Sequential mutation of a nanobody against a NUDIX hydrolase: supplementary note

Target, a NUDIX hydrolase from Evtepia (possibly one domain of it): MEQVLVVNRAALEARLGPGPFLSQNLETIRQFILDHHTFLPREQAEYDNTVRQIIPYVILRRGRHYFLLRRLKKQTETRLHEKLSLGVGGHINPTEEADDDPIAAGLWRELSEEVTLSQITSLTCVGLINETTGGVSDYHTALVYLLETTGEVTVRETEKMSGSWASPQELSAVFDRLETWSQIVLEEVISPNAV
Starting binder, a nanobody: QVQLVESGGGLVQPGGSLRLSCVDSRSGARIYLANWYRQAPGKERELVAALDLGDRTHYADSVKGRFTISRDNAKNTVYLQMRDLKPEDTAVYYCNLFGALIGGIAPWGQGTQVTVSS

Co-folded model of the target and the binder:
């Protein structure tokens, strides 16, 4: 049974400001997560509103372009089959090494499973999404990372996803097709830094 | 600056072998991704080998079958084993590593010179 990293919702939210996107005090919040997380079975965590599941959400940038993912139809996750995504991410699982950073381990695992990357130049935490407007988002908190590369990015499982580079203008043109976390990223991370 | 050190380069004849090493001396850093690049004079730096978390490997076509990237977790060291070296492999070789510390720019070290001459 899959175990997923969670933190107490009330304790996390006491450290957050208003709104769904936070870009201040990120290292303090990241350290809180590292110090106070537990692991729960995924099936339990998906319906426990006293915890927040921590999800690394990695945005890929090359120059002024962002890697845009189209999730192909999957029989088990129908609500995502029509949405576009800017982020690579997933649940954080327990690590085998005692001194590993579970956020880092989870982030790198998800990247290596989803894409092939080359010539990575930086990886920076740029924000946190704690959206509470109902549905699945009531249970998940994103740690948003920006990964910069000068090389190619290709999708590893082409039967499940396709990907392409898009300018901020092209992303704005498809805003309504972006999943909620990607809409927030476009508004809070990408558009303010567009030249 | 960064404690990333490449070593193991040298002068060899065509057909020879070298093993390059890349060490990250930063405390507590586990290596999750590693790359080897090379740069010949007047050319752009190019990726020659990559190692990811699942020990999956990728190689440039020009070195495939001759170069092997590997990792020793106990020593926090990444290696590039080069066999059947050719004059076109002459370059400064650089590594970069991504570890448990998430953030910042991955700086280049000074590199290690490989020279293959007949």

Residues are numbered sequentially along each chain. Every structure and every binding change described here is the output of a computational model that judges predicted interfaces; none is measured, and whether any design really binds is unknown.

The site on the target combines helix residues (Arg30, Ala105, Trp108, Leu111, Ser112), strand residues (Thr121, Ser122, Leu123, Cys125) and loop residues, among them the acidic Glu97 and Asp100 and the stretch from Val115 to Ile120. In the starting model, the binder's first loop places Arg30 in a salt bridge with the target's Glu97, and Tyr32 and Leu33 against Trp108. Its second loop adds Leu53, also on Trp108, and Arg56, close to the target's like-charged Arg156. Its third loop sets Phe98 on Trp108 and Ile120, Ile102 near Leu123, and the backbone of Gly103 in a hydrogen bond with the backbone of Leu123.

1. Trial 1 tries threonine in place of Arg56 and arginine in place of Phe98; binding to the target drops, per the model, and the starting design remains the running best. Phe98 contacts the target's Trp108 and Ile120, while Arg56 sits near Arg156. Neither new side chain is placed with confidence. A charged group probably suits the largely hydrophobic Phe98 site poorly, but the trial does not separate the two mutations.

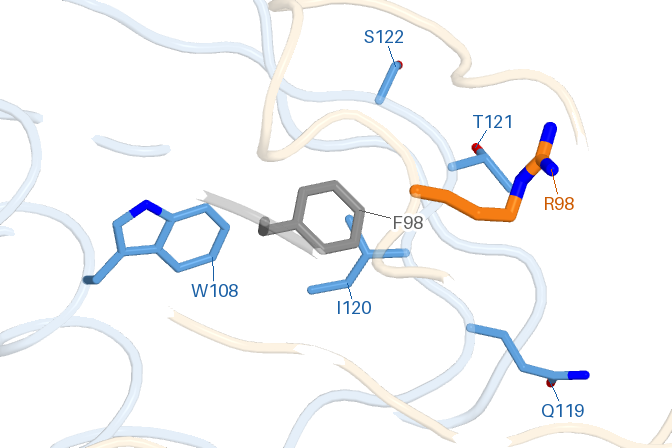
Arginine in place of Phe98, laid onto the earlier design's pose, with the old side chain in gray, the new one in orange and the target's residues, including Trp108 and Ile120, in blue. Throughout, dashed lines are the polar contacts of just the one model drawn; the text counts only contacts that most of the models share.

2. The paired mutation of trial 2, aspartate in place of Asn96 and glycine in place of Ala100, is predicted to compromise affinity for the target, so the running best stands. Both positions lie in the third loop and make only slight contact: Asn96 with the target's Ile120, Ala100 with its Asp101 and Ala104. The variant's contacts are not reliably modelled. One possible reason is the new negative charge beside hydrophobic Ile120.

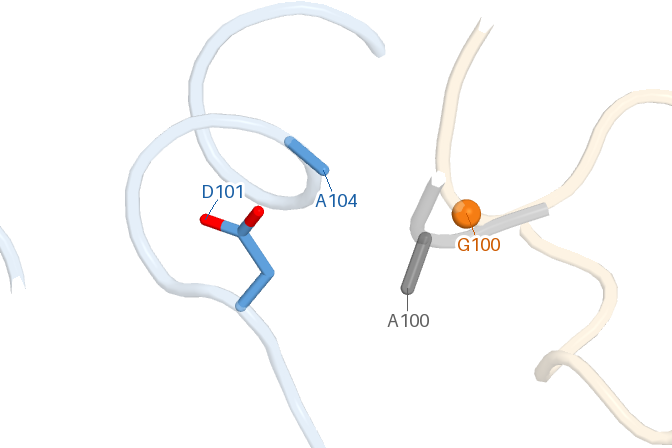
Glycine in place of Ala100, near the target's Asp101 and Ala104.

3. In trial 3, arginine replaces Tyr32 and threonine replaces Leu33; the calculations indicate that the pair favors complex formation with the target, and it becomes the running best. Tyr32 rests on the target's Ala105 and Trp108. Arg32 keeps Trp108 and gains a salt bridge with Glu97, a plausible source of the gain given the opposite charges. Thr33 keeps Ile120 but gives up Leu33's contact with Trp108. The two effects are not separated.

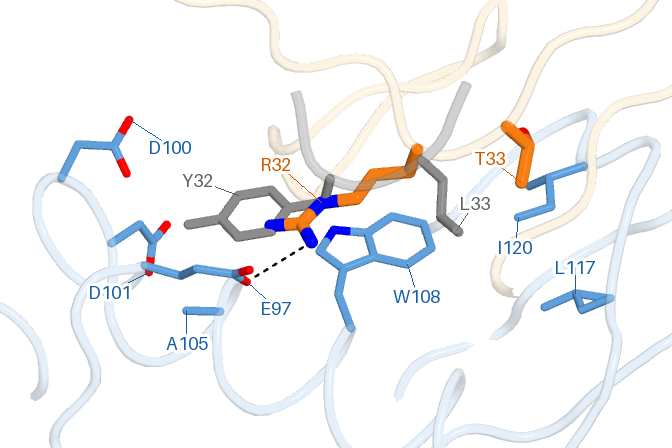
Arginine in place of Tyr32 and threonine in place of Leu33, with target residues including Glu97, Asp100, Trp108 and Ile120.

4. Trial 4 places serine at Asp52 and glutamine at Phe98. Taken together, these mutations appear to disfavor binding strongly in the model, and the running best is kept. Asp52, in the second loop, touches the target's Ser118; Phe98 now reaches Trp108, Ile120, Ser122 and Leu123. The new contacts cannot be read with confidence. Glutamine is polar and lacks the aromatic ring, which may cost contact with the hydrophobic residues here.

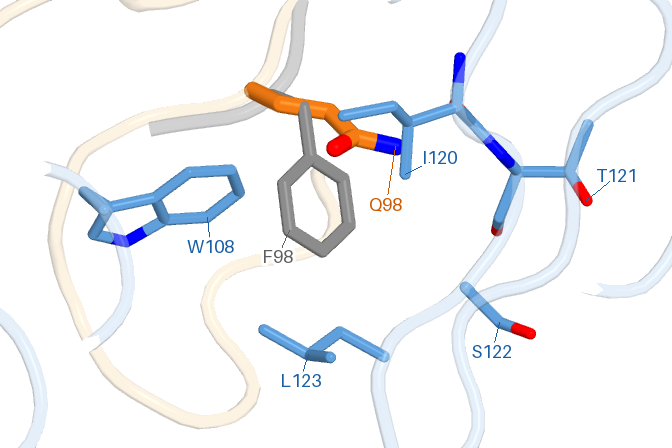
Glutamine in place of Phe98, laid onto the earlier design's pose, beside the target's Trp108, Ile120 and Leu123.

5. Trial 5 tries phenylalanine in place of Thr33 and tryptophan in place of Asp52; binding falls sharply, per the model, and the design from trial 3 carries forward. Thr33 lies on the target's Ile120 and Asp52 on Ser118. No trustworthy placement emerges for either replacement. Both are far larger than what they replace, so crowding is a reasonable inference, though not one the model shows directly.

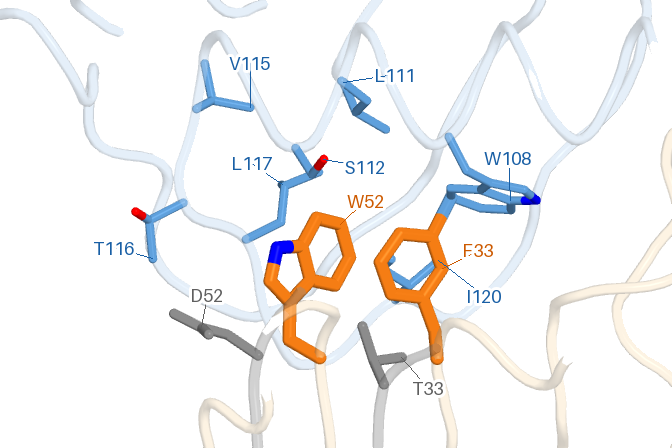
Phenylalanine in place of Thr33 and tryptophan in place of Asp52, with target residues including Trp108, Thr116, Leu117 and Ile120.

6. The mutations of trial 6, tyrosine in place of Leu53 and serine in place of Gly104, are predicted to compromise affinity for the target severely; the running best is unchanged. Leu53 nestles among the target's Trp108, Leu111, Ser112 and Leu117, with a backbone-to-backbone hydrogen bond to Leu117. Gly104 makes a similar backbone bond to Leu123. Neither set of contacts can be confirmed in the variant. Tyrosine's bulk may not fit where leucine does, but serine could equally contribute.

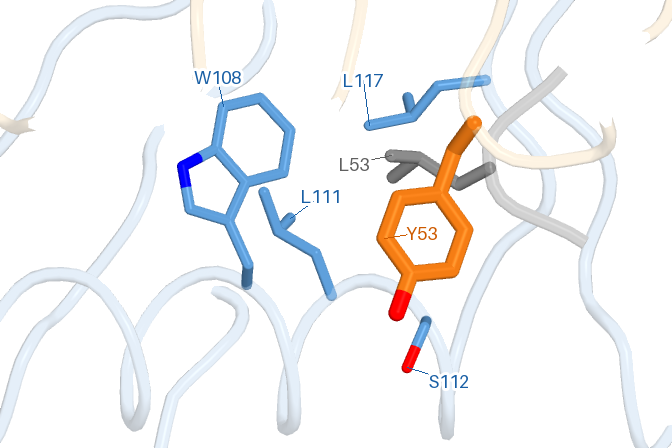
Tyrosine in place of Leu53, among the target's Trp108, Leu111, Ser112 and Leu117.

7. Trial 7 makes a single mutation, isoleucine in place of Leu53. The calculations indicate that it favors complex formation with the target, and it joins the running best. Ile53 keeps every contact of Leu53, including the backbone bond to Leu117. Elsewhere, the binder's Tyr37 gains a hydrogen bond to the target's Gln119, and Arg56 now lies against Arg156. The contacts at position 53 itself do not explain the gain; these distant changes may contribute.

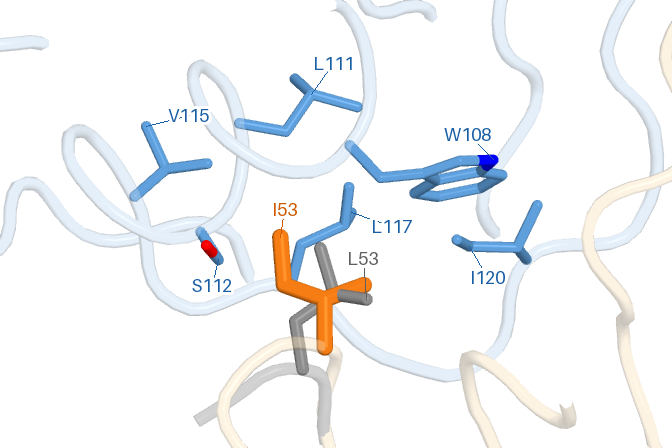
Isoleucine in place of Leu53, with target residues including Trp108, Leu111, Ser112 and Leu117.

8. Trial 8 combines serine in place of Asp52 with leucine in place of Phe98. Taken together, they appear to disfavor binding by a large margin in the model, and the running best stays. Ser52 keeps the target's Ser118 but loses Thr116. Leu98 keeps Trp108 and Ile120 yet gives up Thr121, Ser122 and Leu123. Leucine is hydrophobic but smaller than phenylalanine and not aromatic, which probably accounts for the lost reach.

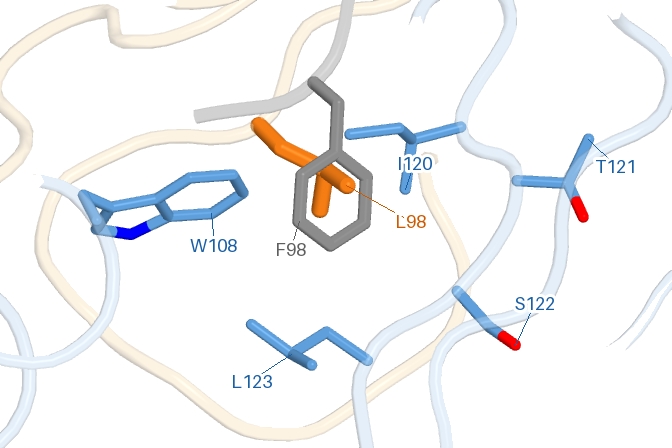
Leucine in place of Phe98, with the target's Trp108, Ile120, Thr121, Ser122 and Leu123.

9. Trial 9 tries phenylalanine in place of Leu101, alone; binding holds steady, per the model, and the mutation is not carried forward. Neither the old nor the new side chain has a lasting contact with the target. That fits the result: a larger hydrophobic group gains little where it meets nothing.

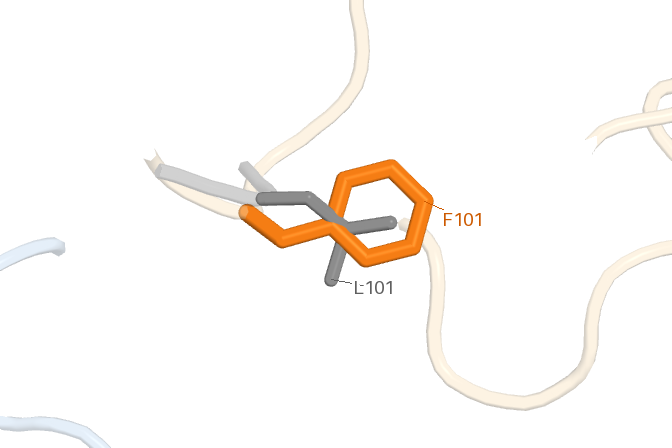
Phenylalanine in place of Leu101, with no target residue close enough to be drawn.

10. The mutations of trial 10, methionine in place of Arg32 and leucine in place of Ile53, are predicted to spare affinity for the target; the running best is retained. Met32 keeps the target's Trp108 but loses the salt bridge that Arg32 makes with Asp100. Leu53 matches the contacts of Ile53. Arg56 loses its contact with Arg156, and Asn35 its hydrogen bond to the backbone of Gln119, while the backbone of Ala100 gains one to Trp108. Why these changes balance is not clear from the contacts.

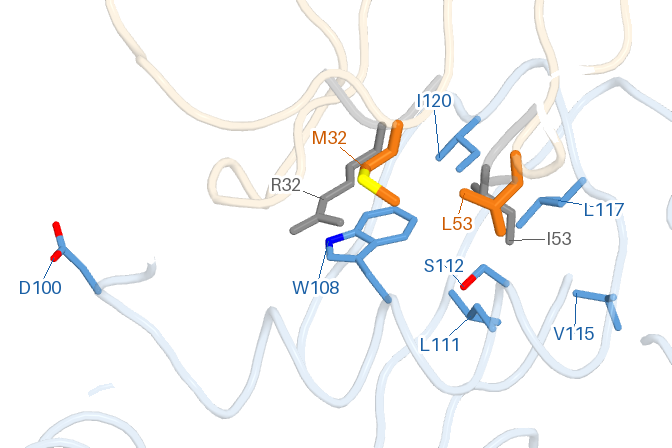
Methionine in place of Arg32 and leucine in place of Ile53, with target residues including Asp100, Trp108, Leu111 and Leu117.

11. In trial 11, tyrosine replaces Arg32 and valine replaces Phe98; the calculations indicate that the pair disfavors complex formation with the target, and the running best holds. Tyr32 exchanges the salt bridge with Asp100 for a hydrogen bond to the target's Asp99. Val98 keeps Trp108 and Ile120 but loses Thr121, Ser122 and Leu123, as expected of a much smaller side chain. Asn35 and Tyr37 also lose their contacts with Gln119. New contacts from Ile102 to the target's Glu27 and Cys125 do not make up the difference.

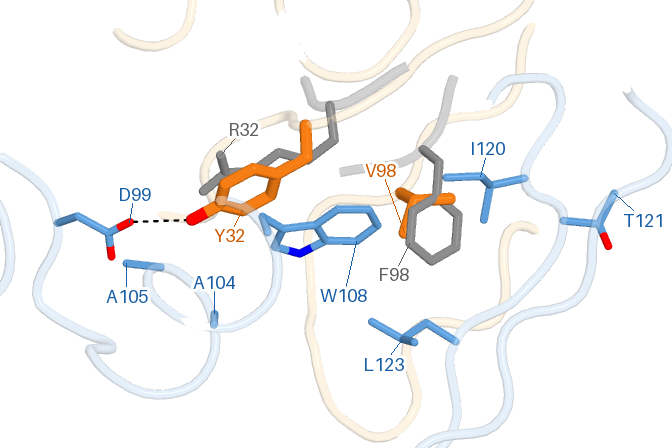
Tyrosine in place of Arg32 and valine in place of Phe98, with target residues including Asp99, Trp108, Ile120 and Leu123.

12. Trial 12 introduces histidine at Asn35 and isoleucine at Gly99. Taken together, these mutations appear to disfavor binding strongly in the model, leaving the running best as it is. Asn35 hydrogen-bonds to the backbone of the target's Gln119, and Gly99 lies at the edge of Trp108. The variant's pose is too uncertain to interpret. Both mutations add bulk, which may be hard to accommodate.

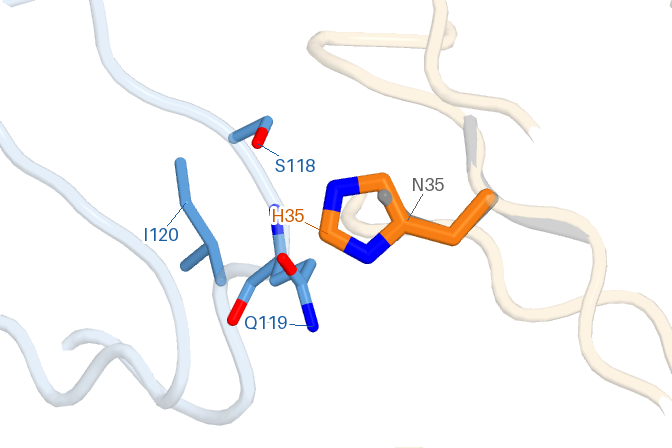
Histidine in place of Asn35, laid onto the earlier design's pose, near the target's Ser118, Gln119 and Ile120.

13. Trial 13 tries valine in place of Thr33 and asparagine in place of Arg56; binding stays about level, per the model, and neither mutation is adopted. Val33, close to threonine in size, keeps the target's Ile120 and adds Ser118. Asn56 loses the hydrogen bond to the backbone of Val115 and only grazes Thr116 and Arg156, but it also removes a like charge from beside Arg156. These gains and losses may offset each other.

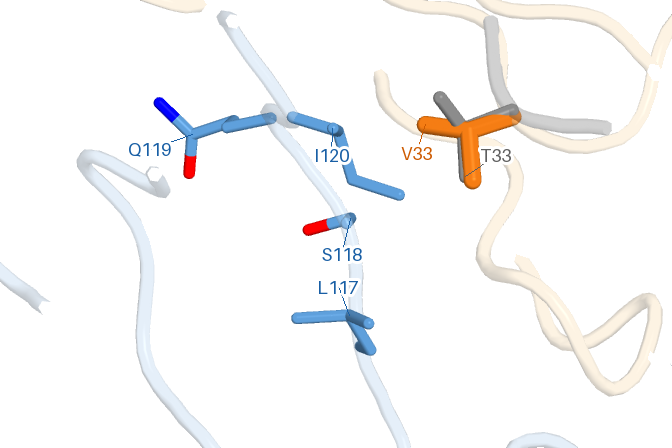
Valine in place of Thr33, with the target's Leu117, Ser118, Gln119 and Ile120.

14. The mutations of trial 14, glycine in place of Ala100 and alanine in place of Gly104, are predicted to boost affinity for the target, and both enter the running best. Gly100 makes only marginal contact with the target's Trp108 and Leu123. Ala104 loses the backbone bond to Leu123 and comes lightly against Thr121 and Ser122. The listed contacts do not explain the gain, nor which mutation supplies it.

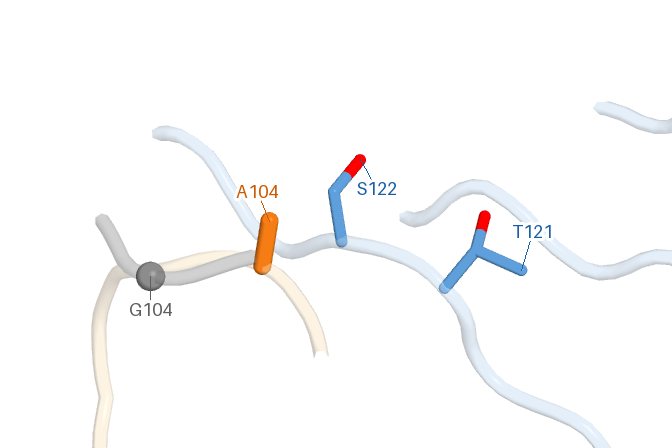
Alanine in place of Gly104, near the target's Thr121 and Ser122.

15. In trial 15, serine replaces both Arg56 and Leu101; the calculations indicate that the pair disfavors complex formation with the target, and the running best is not replaced. Arg56 holds the backbone of Val115 through a hydrogen bond and lies along Arg156; Ser56 has no lasting contact, probably because it is too short. Leu101 only brushes Leu123, and Ser101 loses even that.

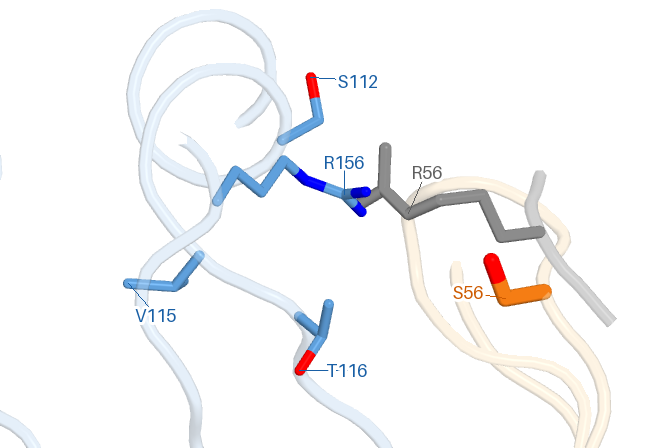
Serine in place of Arg56, with the target's Ser112, Val115, Thr116 and Arg156.

The overall best is therefore the design from trial 14, carrying Arg32, Thr33, Ile53, Gly100 and Ala104. It is predicted to bind far better than the starting design, with moderate confidence in its modelled interface.

Final binder: QVQLVESGGGLVQPGGSLRLSCVDSRSGARIRTANWYRQAPGKERELVAALDIGDRTHYADSVKGRFTISRDNAKNTVYLQMRDLKPEDTAVYYCNLFGGLIGAIAPWGQGTQVTVSS

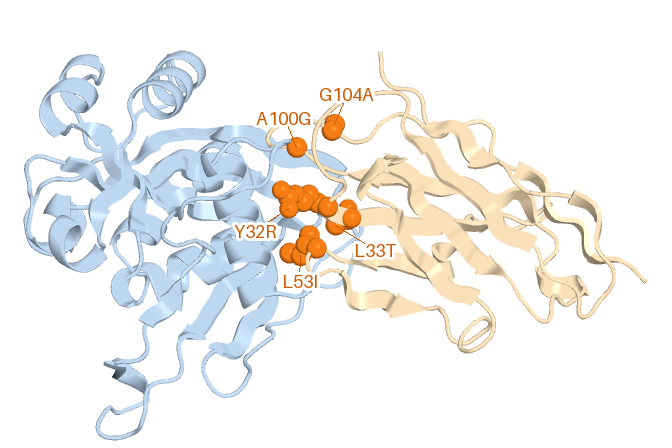
The whole final complex, with the target in pale blue, the binder in pale orange and the side chains that differ from the start as orange spheres.

What this target wants from a binder, as far as the predictions go, is a hydrophobic core around Trp108 with polar and charged contacts at its edge. Position 98 favors phenylalanine: arginine, glutamine, leucine and valine all accompany losses, though always beside a second mutation. Position 53 favors a medium-sized aliphatic side chain. Isoleucine gains over leucine when tested alone, yet the return to leucine alongside Met32 costs nothing clear, so the preference may be small.

Position 33 favors a modest side chain, threonine or valine, and the predictions warn against phenylalanine there. At position 32, arginine suits the acidic Glu97 and Asp100, but methionine's neutral result means the charge is not proven essential. Arg56 offers a useful hold on Val115 despite facing Arg156; asparagine is tolerated in one pairing, while threonine and serine appear in losing ones.

Asp52, Asn35 and Gly99 are best left alone, since every trial that changes them fares far worse, though none tests them singly. In the third loop, Gly100 with Ala104 is favored as a pair, whereas Gly100 with Asp96 is not, which casts some doubt on the added acid. Leu101 has little to offer by growing larger. Above all, the predictions favor avoiding polar or undersized replacements for Phe98 and bulky ones at positions 33 and 53.